# Binding a greasy helical surface with an acidic fringe: a nanobody design log

The target is a Fic family protein from Corynebacterium, and the sequence shown may be one domain of it. The site poses a mixed chemical problem. Its helices offer a nonpolar surface of phenylalanine, leucine and isoleucine, which rewards burying greasy side chains. Around that surface lie many glutamates and an aspartate, plus some histidine and arginine, so a charge on the binder can find a partner or a clash depending on where it lands. A good binder has to cover the grease and put its polar groups in the right places.

The binder is a nanobody, numbered sequentially along the chain shown. Nothing here was tested at the bench: the structures and the effects on binding are all computed predictions.

Target sequence: MLRGLPRDEFVSELAEFWGEINVIHPFREGNTRTQTVYFADLTRHAGYNLEPAAFLDAEVRDAFVAARFHSQDTGDNAKLAEVLNRIVR

Starting binder, the first parent sequence: QVQLQESGGGLVQAGGSLRLSCTTSGLTFRTAYLSWFRQAPGEEREFVGAIFGNLDTADYADSVKGRFTISRDNAKNTFYLQMNSLKTEDTAVYYCAALEFRLDSGFRYFMYWGQGTQVTVSS

The two are predicted to dock like this:
Amino acid sequence: MLRGLPRDEFVSELAEFWGEINVIHPFREGNTRTQTVYFADLTRHAGYNLEPAAFLDAEVRDAFVAARFHSQDTGDNAKLAEVLNRIVR
Amino acid sequence: QVQLQESGGGLVQAGGSLRLSCTTSGLTFRTAYLSWFRQAPGEEREFVGAIFGNLDTADYADSVKGRFTISRDNAKNTFYLQMNSLKTEDTAVYYCAALEFRLDSGFRYFMYWGQGTQVTVSS
Repeated sequence: MLRGLPRDEFVSELAEFWGEINVIHPFREGNTRTQTVYFADLTRHAGYNLEPAAFLDAEVRDAFVAARFHSQDTGDNAKLAEVLNRIVR
Repeated sequence: QVQLQESGGGLVQAGGSLRLSCTTSGLTFRTAYLSWFRQAPGEEREFVGAIFGNLDTADYADSVKGRFTISRDNAKNTFYLQMNSLKTEDTAVYYCAALEFRLDSGFRYFMYWGQGTQVTVSS
């Protein structure tokens, strides 16, 4: 069953996983779109929704980019979780 | 139990090509980030490239970009590293790895490693 967690716990775990991928291969031009497609599919299979179009909002996109850099620099995924909490439905 | 096993390593002359395979069991590709690393003698393990398990687009380290290609065959639970235009600097033990997001028993992620396969590029 892929639908076992409350939304807040799912968002926290998603942020941790997404952050770990960025530690393995730090942020690079061009890979954000691929990650967004993958994570939208993953989120849908968990019973939630993450629309790639959410990243067309400049505020969301800028916050997401900053959160990814913070995760890469510090290992702290809290900012990434905050952005995901705004856009995971 | 997740297992990863590399094969296809060996001795090859500079300019040549080699294809490595990573056969997996117990792994769900849809929820995995599938990657290759390498470690030369006396060096730290180095990222080579990776592919999301249900996408065809891969990312690569700058040192191998344009020469190496990652692909996968979901039916065989196997992903590959095609290495072309090999250089002596590519000599290393190559490891496959998977970072898996476990959705089925409470959310956790785990990193799994193969045992490694030697690639030696002679001049």

In the starting model, the third binding loop (CDR3) covered much of the nonpolar surface. Binder Leu99 and Phe101 met target Phe17, and Tyr109 lay against Glu16, Phe17 and Glu20. The first two loops (CDR1 and CDR2) worked around target Tyr38, with binder Arg30 in a salt bridge to target Asp41. Each trial below was compared with the parent sequence of that moment.

## Trial 1: N54F and D59R

This pair of CDR2 edits was predicted to impair binding, and the parent sequence was kept. In the parent, binder Asn54 lay against target Tyr38 and hydrogen-bonded to Asp41, while binder Asp59 touched target His25. The model could not place the variant reliably, so there were no new contacts to compare. A plausible reason is that phenylalanine cannot replace asparagine's hydrogen bond to Asp41, but the two edits were not separated.

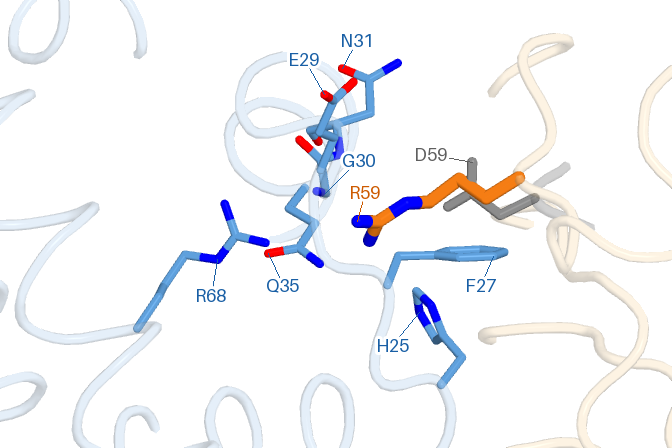
Close-up of D59R, with the old side chain in gray, the new one in orange and target residues including His25, Asn31 and Gln35 in blue. These views use one predicted model apiece and draw its polar contacts as dashes; the text follows the consensus of the predictions, so the two can differ.

## Trial 2: E100D

Shortening this CDR3 acid was predicted to weaken binding, so the parent sequence stayed as it was. Binder Glu100 had made only marginal contact with target Phe17, and the variant had no dependable pose. Aspartate keeps the negative charge and is just slightly shorter. The contacts do not explain the loss.

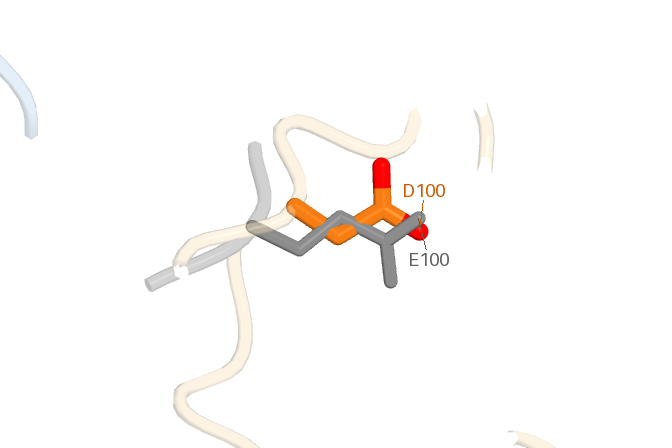
Close-up of E100D, with no target residue close enough to be drawn.

## Trial 3: F107Y and M111R

Together, these two CDR3 edits were predicted to improve binding, and both were carried into a new parent sequence. Binder Phe107 had touched target Leu5 and Glu13; Tyr107 instead met Phe10 and Glu13. Binder Met111 had rested on target Ile24, whereas Arg111 formed a salt bridge with Glu20. Elsewhere, binder Phe101 gained contact with target Leu14. The new pairing of opposite charges probably helped, though the trial cannot divide the gain between the edits.

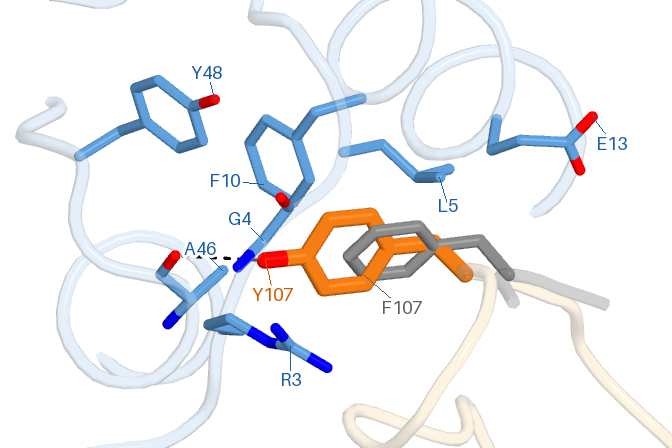
Close-up of F107Y, with target residues including Leu5, Phe10 and Glu13.

## Trial 4: T31L and F52W

This combination in CDR1 and CDR2 was predicted to bind worse, and neither edit was kept. The backbone of binder residue 31 held its hydrogen bond to target Tyr38, but the side-chain contact moved from Leu42 to His45. Binder Phe52 had touched target Ile21, Thr34, Gln35 and Tyr38; Trp52 gave up Thr34 and reached Phe39. Binder Leu55 also lost Tyr38, while Thr57 picked up Thr34. The larger tryptophan may have suited its surroundings less well than phenylalanine, but T31L was changed at the same time.

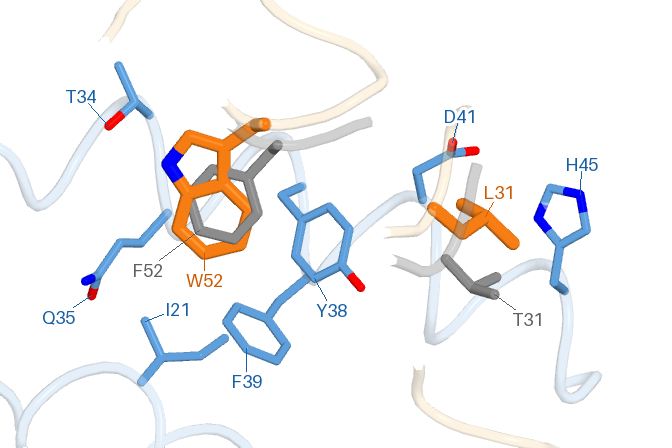
Close-up of F52W and T31L, with target residues including Ile21, Gln35, Tyr38 and His45.

## Trial 5: Y107R and Y109F

For this CDR3 pair the model predicted a large loss of binding, and the parent sequence was retained. Binder Tyr107 had lain against target Phe10 and Glu13, but Arg107 found no lasting contact. Phe109 kept Glu16 and Phe17 and lost Glu20. The neighbors shifted too: binder Phe101 exchanged target Phe10 for Leu2, and binder Leu103 exchanged His45 for Met1. Losing the aromatic side chain at 107 is a likely contributor, although the edits were not tested apart.

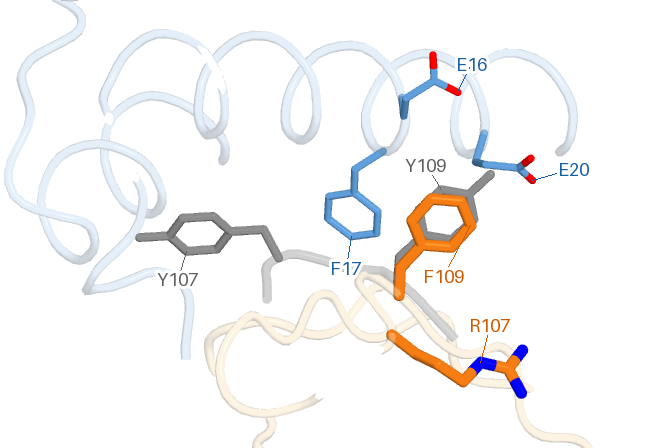
Close-up of Y107R and Y109F, with the old binder laid onto the new pose and target residues Glu16, Phe17 and Glu20.

## Trial 6: L99P

Replacing this CDR3 leucine with proline was predicted to weaken binding greatly, and the edit was dropped. Binder Leu99 had lain against target Phe17 and Glu20. With proline the model gave no trustworthy placement. Proline restricts the backbone and has a smaller nonpolar side chain, and either property could have disturbed the loop.

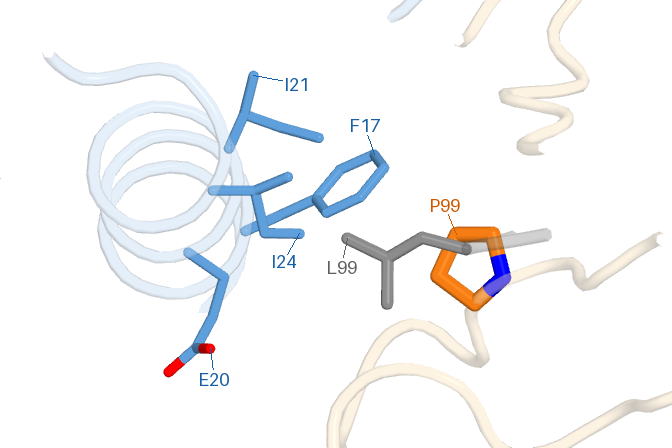
Close-up of L99P, with target residues Phe17, Glu20, Ile21 and Ile24.

## Trial 7: D59H and Y109I

The two edits, one in CDR2 and one in CDR3, were together predicted to impair binding, leaving the parent sequence in place. Binder His59 still touched target His25, as Asp59 had. Ile109 kept Glu16 and Phe17 but lost the contact with Glu20 that Tyr109 had made. Isoleucine is nonpolar yet lacks an aromatic ring, which may matter here; the share owed to D59H is unknown.

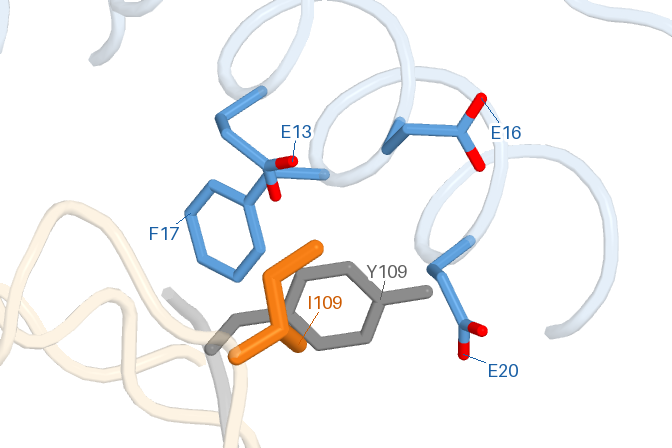
Close-up of Y109I, with target residues Glu13, Glu16, Phe17 and Glu20.

## Trial 8: L103K

Putting a lysine at this CDR3 position was predicted to bind far worse, and the parent sequence did not change. Binder Leu103 had sat against target Leu42, His45 and Ala46. The lysine variant could not be positioned with confidence. The likely problem is a positive charge replacing a greasy side chain in a largely nonpolar spot.

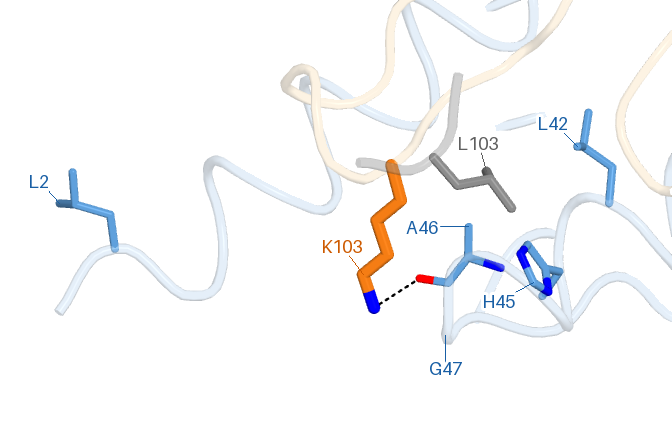
Close-up of L103K, with target residues including Leu42, His45 and Ala46.

## Trial 9: T31H

This single CDR1 edit was predicted to strengthen binding, and His31 entered the new parent sequence. The backbone of residue 31 kept its hydrogen bond to target Tyr38. The side chain still touched Leu42 and now met His45 as well. Farther off, binder Tyr109 gained contact with target Glu13, including a hydrogen bond from its backbone, while binder Leu55 lost Tyr38. The larger side chain at 31 probably helped by covering more of the target.

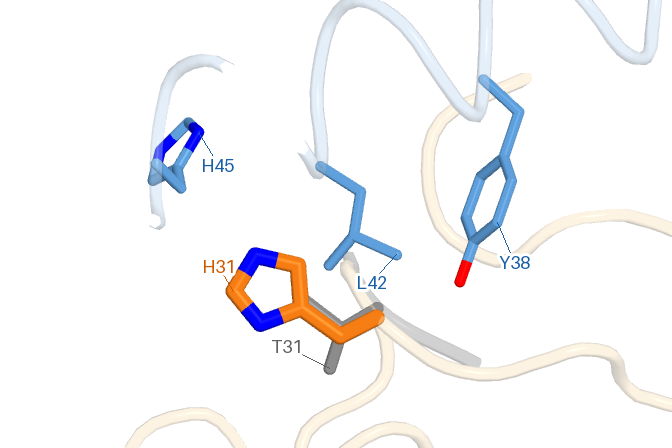
Close-up of T31H, with target residues Tyr38, Leu42 and His45.

## Trial 10: D59S

Swapping this CDR2 acid for serine was predicted to leave binding about the same, and the parent sequence was kept. Binder Asp59 had touched target His25 and hydrogen-bonded to Asn31; Ser59 hydrogen-bonded to His25 instead. Binder Leu55 also regained Tyr38. One polar interaction seems to have stood in for another.

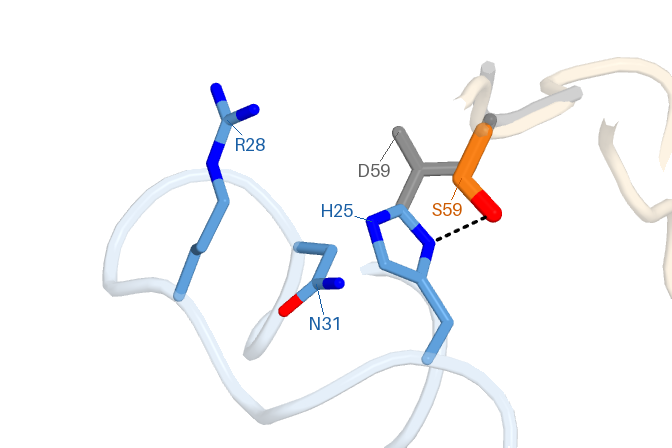
Close-up of D59S, with target residues His25, Arg28 and Asn31.

## Trial 11: R30S and Y109F

This pair in CDR1 and CDR3 was predicted to bind worse, so neither edit was carried forward. Binder Arg30 had formed a salt bridge with target Asp41 and touched His45; Ser30 came only marginally near Tyr38. Phe109 kept the side-chain contacts of Tyr109 with Glu13, Glu16, Phe17 and Glu20, but the backbone hydrogen bond to Glu13 was gone. The lost salt bridge is a reasonable suspect, though the trial does not isolate it.

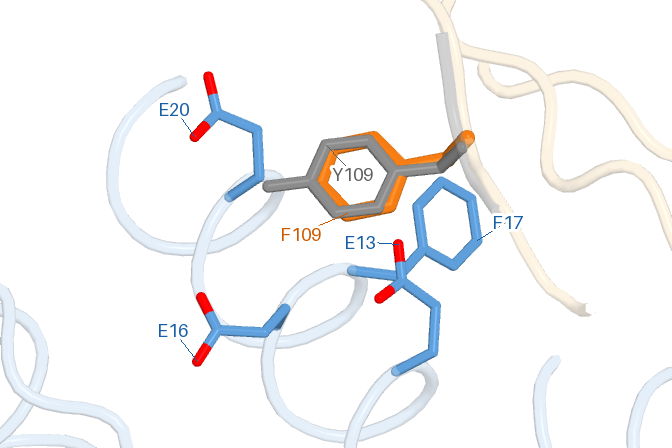
Close-up of Y109F, with target residues Glu13, Glu16, Phe17 and Glu20.

## Trial 12: F52M

Exchanging this CDR2 phenylalanine for methionine was predicted to weaken binding, and the parent sequence stood. Binder Phe52 had met target Ile21, Thr34, Gln35 and Tyr38, while Met52 held only Gln35 and Tyr38. Binder Ala32 gained a backbone hydrogen bond to Tyr38 and Leu55 gained contact with that same residue, but Asp59 lost its bond to Asn31. Methionine is nonpolar but not aromatic, and it apparently filled this spot less completely.

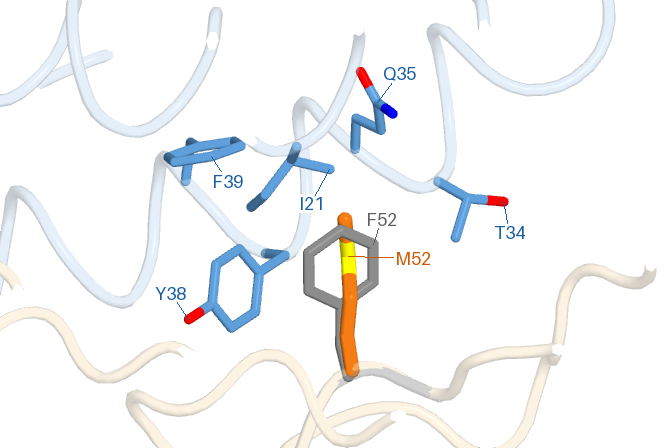
Close-up of F52M, with target residues Ile21, Thr34, Gln35, Tyr38 and Phe39.

## Trial 13: L99D

An aspartate at this CDR3 position was predicted to impair binding severely, and the edit was discarded. Binder Leu99 had lain against target Phe17, Glu20 and Ile21. No reliable pose emerged for the variant. A negative charge is poorly matched to the nonpolar residues here and would probably be repelled by Glu20.

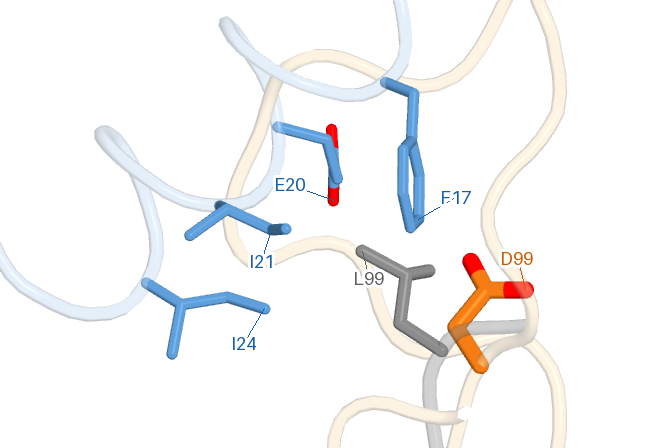
Close-up of L99D, laid onto the earlier design's pose, with target residues Phe17, Glu20, Ile21 and Ile24.

## Trial 14: L55F and T57L

These two CDR2 edits were jointly predicted to bind worse, and the parent sequence remained. Binder Phe55 kept Leu55's contact with target Thr34 and added Val37. At position 57, leucine was as peripheral to Thr34 as threonine had been. The listed contacts do not account for the loss: more greasy surface brought no predicted benefit.

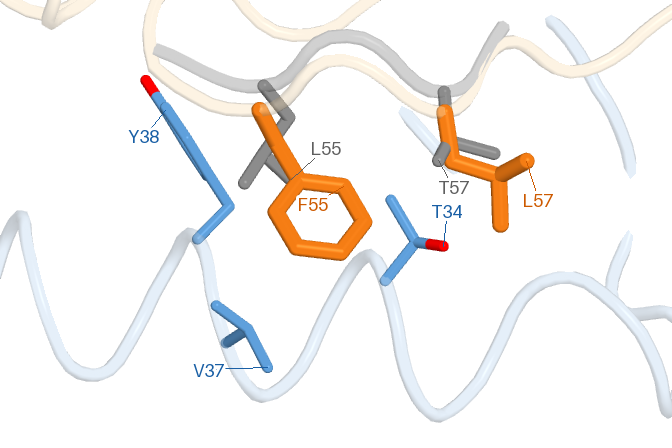
Close-up of L55F and T57L, with target residues Thr34, Val37 and Tyr38.

## Trial 15: Y33F

Removing this CDR1 tyrosine's hydroxyl was predicted to make no real difference to binding, and the parent sequence was kept. Binder Phe33 rested on target Ile21 and Ile24 just as Tyr33 had, and Leu55 regained Tyr38. The aromatic ring, rather than the hydroxyl, seems to be what counts against these isoleucines.

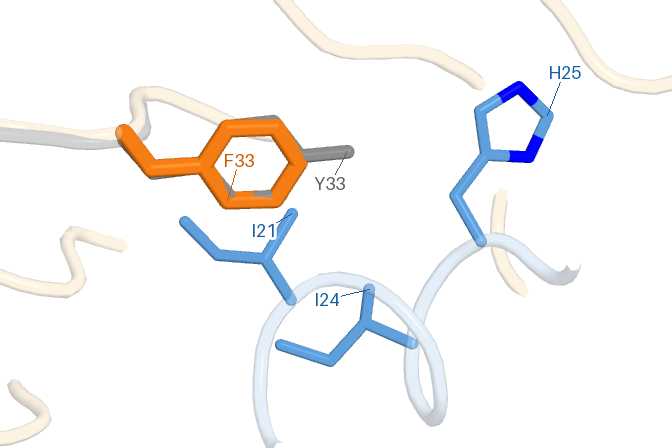
Close-up of Y33F, with target residues Ile21, Ile24 and His25.

## Trial 16: Y109N

Asparagine at this CDR3 position was predicted to bind far worse, and the edit went no further. Binder Tyr109 had touched target Glu13, Glu16, Phe17 and Glu20, with a backbone hydrogen bond to Glu13. Asn109 kept only Phe17. Binder Arg111 gained Ile24, but Leu103 lost Leu42. A small polar side chain probably cannot replace the broad contact of an aromatic one.

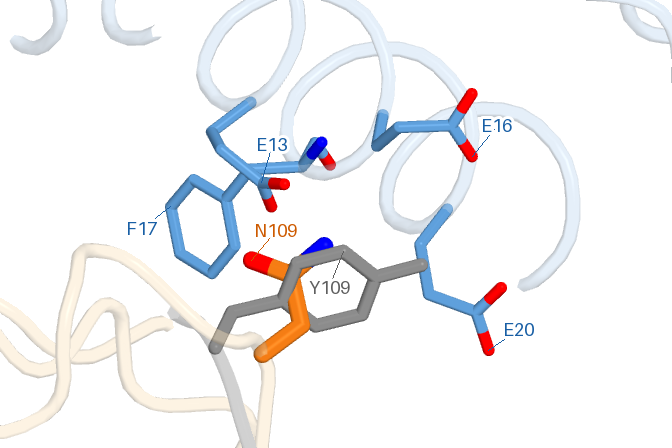
Close-up of Y109N, with target residues Glu13, Glu16, Phe17 and Glu20.

## Trial 17: H31L and F101M

This pair in CDR1 and CDR3 was predicted to improve binding, and both edits were adopted. Binder Leu31 kept the backbone hydrogen bond to target Tyr38 and the contacts with Leu42 and His45, adding Asp41. Met101 held the same target residues as Phe101: Phe10, Glu13, Leu14, Phe17 and Leu42. Nearby, binder Leu55 gained Val37 and Leu99 gained Ile24, while Arg30 lost His45, Asp59 lost its bond to Asn31 and Leu103 lost Leu42. Both new side chains are nonpolar and suit greasy surroundings, but their separate effects are unknown.

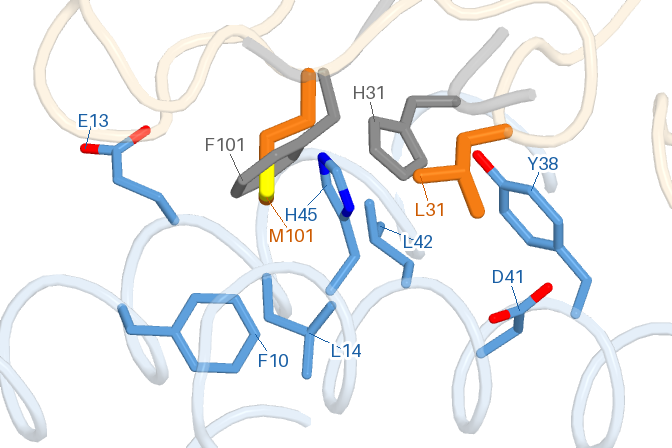
Close-up of F101M and H31L, with target residues including Phe10, Phe17, Leu42 and His45.

## The final design

The last parent sequence was the best overall, and it was predicted to bind far better than the starting design. It carries T31L, F101M, F107Y and M111R relative to the start. Confidence in its modelled interface is moderate.

Final binder: QVQLQESGGGLVQAGGSLRLSCTTSGLTFRLAYLSWFRQAPGEEREFVGAIFGNLDTADYADSVKGRFTISRDNAKNTFYLQMNSLKTEDTAVYYCAALEMRLDSGYRYFRYWGQGTQVTVSS

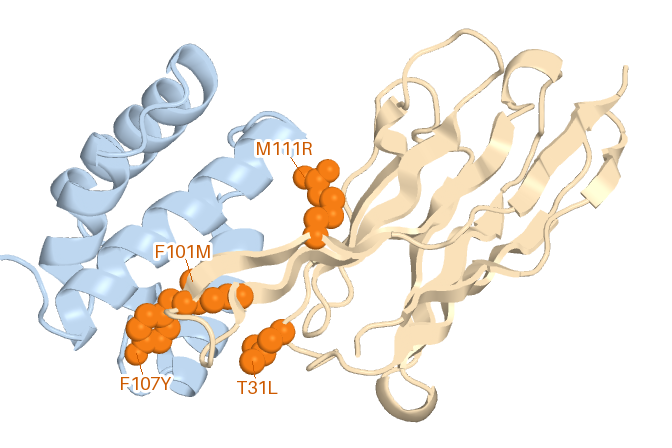
The whole final complex, with the target in pale blue, the binder in pale orange and the side chains that differ from the start as orange spheres.

## What this target wants from a binder

The predictions favor a nonpolar CDR3 core. Leucine at 99 faces target Phe17 and Ile24, and both proline and aspartate there were predicted to be very damaging. Leucine at 103 suits His45 and Ala46, where lysine fared badly. At 101, phenylalanine and methionine both reach the same greasy patch; methionine appeared in the better design, but only alongside another edit.

Aromatic side chains are favored at 33, 52 and 109. At 33 the hydroxyl seems dispensable. At 52, phenylalanine was preferred to methionine, and probably to tryptophan. At 109, tyrosine is the safest choice: asparagine was clearly poor, while phenylalanine and isoleucine were tried only in losing pairs. Tyrosine at 107 also looks sound, with arginine there best avoided.

At 31, the predictions favor a side chain that covers Leu42 and His45. Histidine improved on threonine, and leucine did well in one pair but not in another. Charge helps where it meets its opposite: arginine at 30 faces Asp41, and arginine at 111 faces Glu20, though neither was tested alone. Position 59 tolerates serine in place of aspartate. What the predictions disfavor most is a charged or small polar side chain where the target offers grease, and extra bulk in CDR2 earned nothing.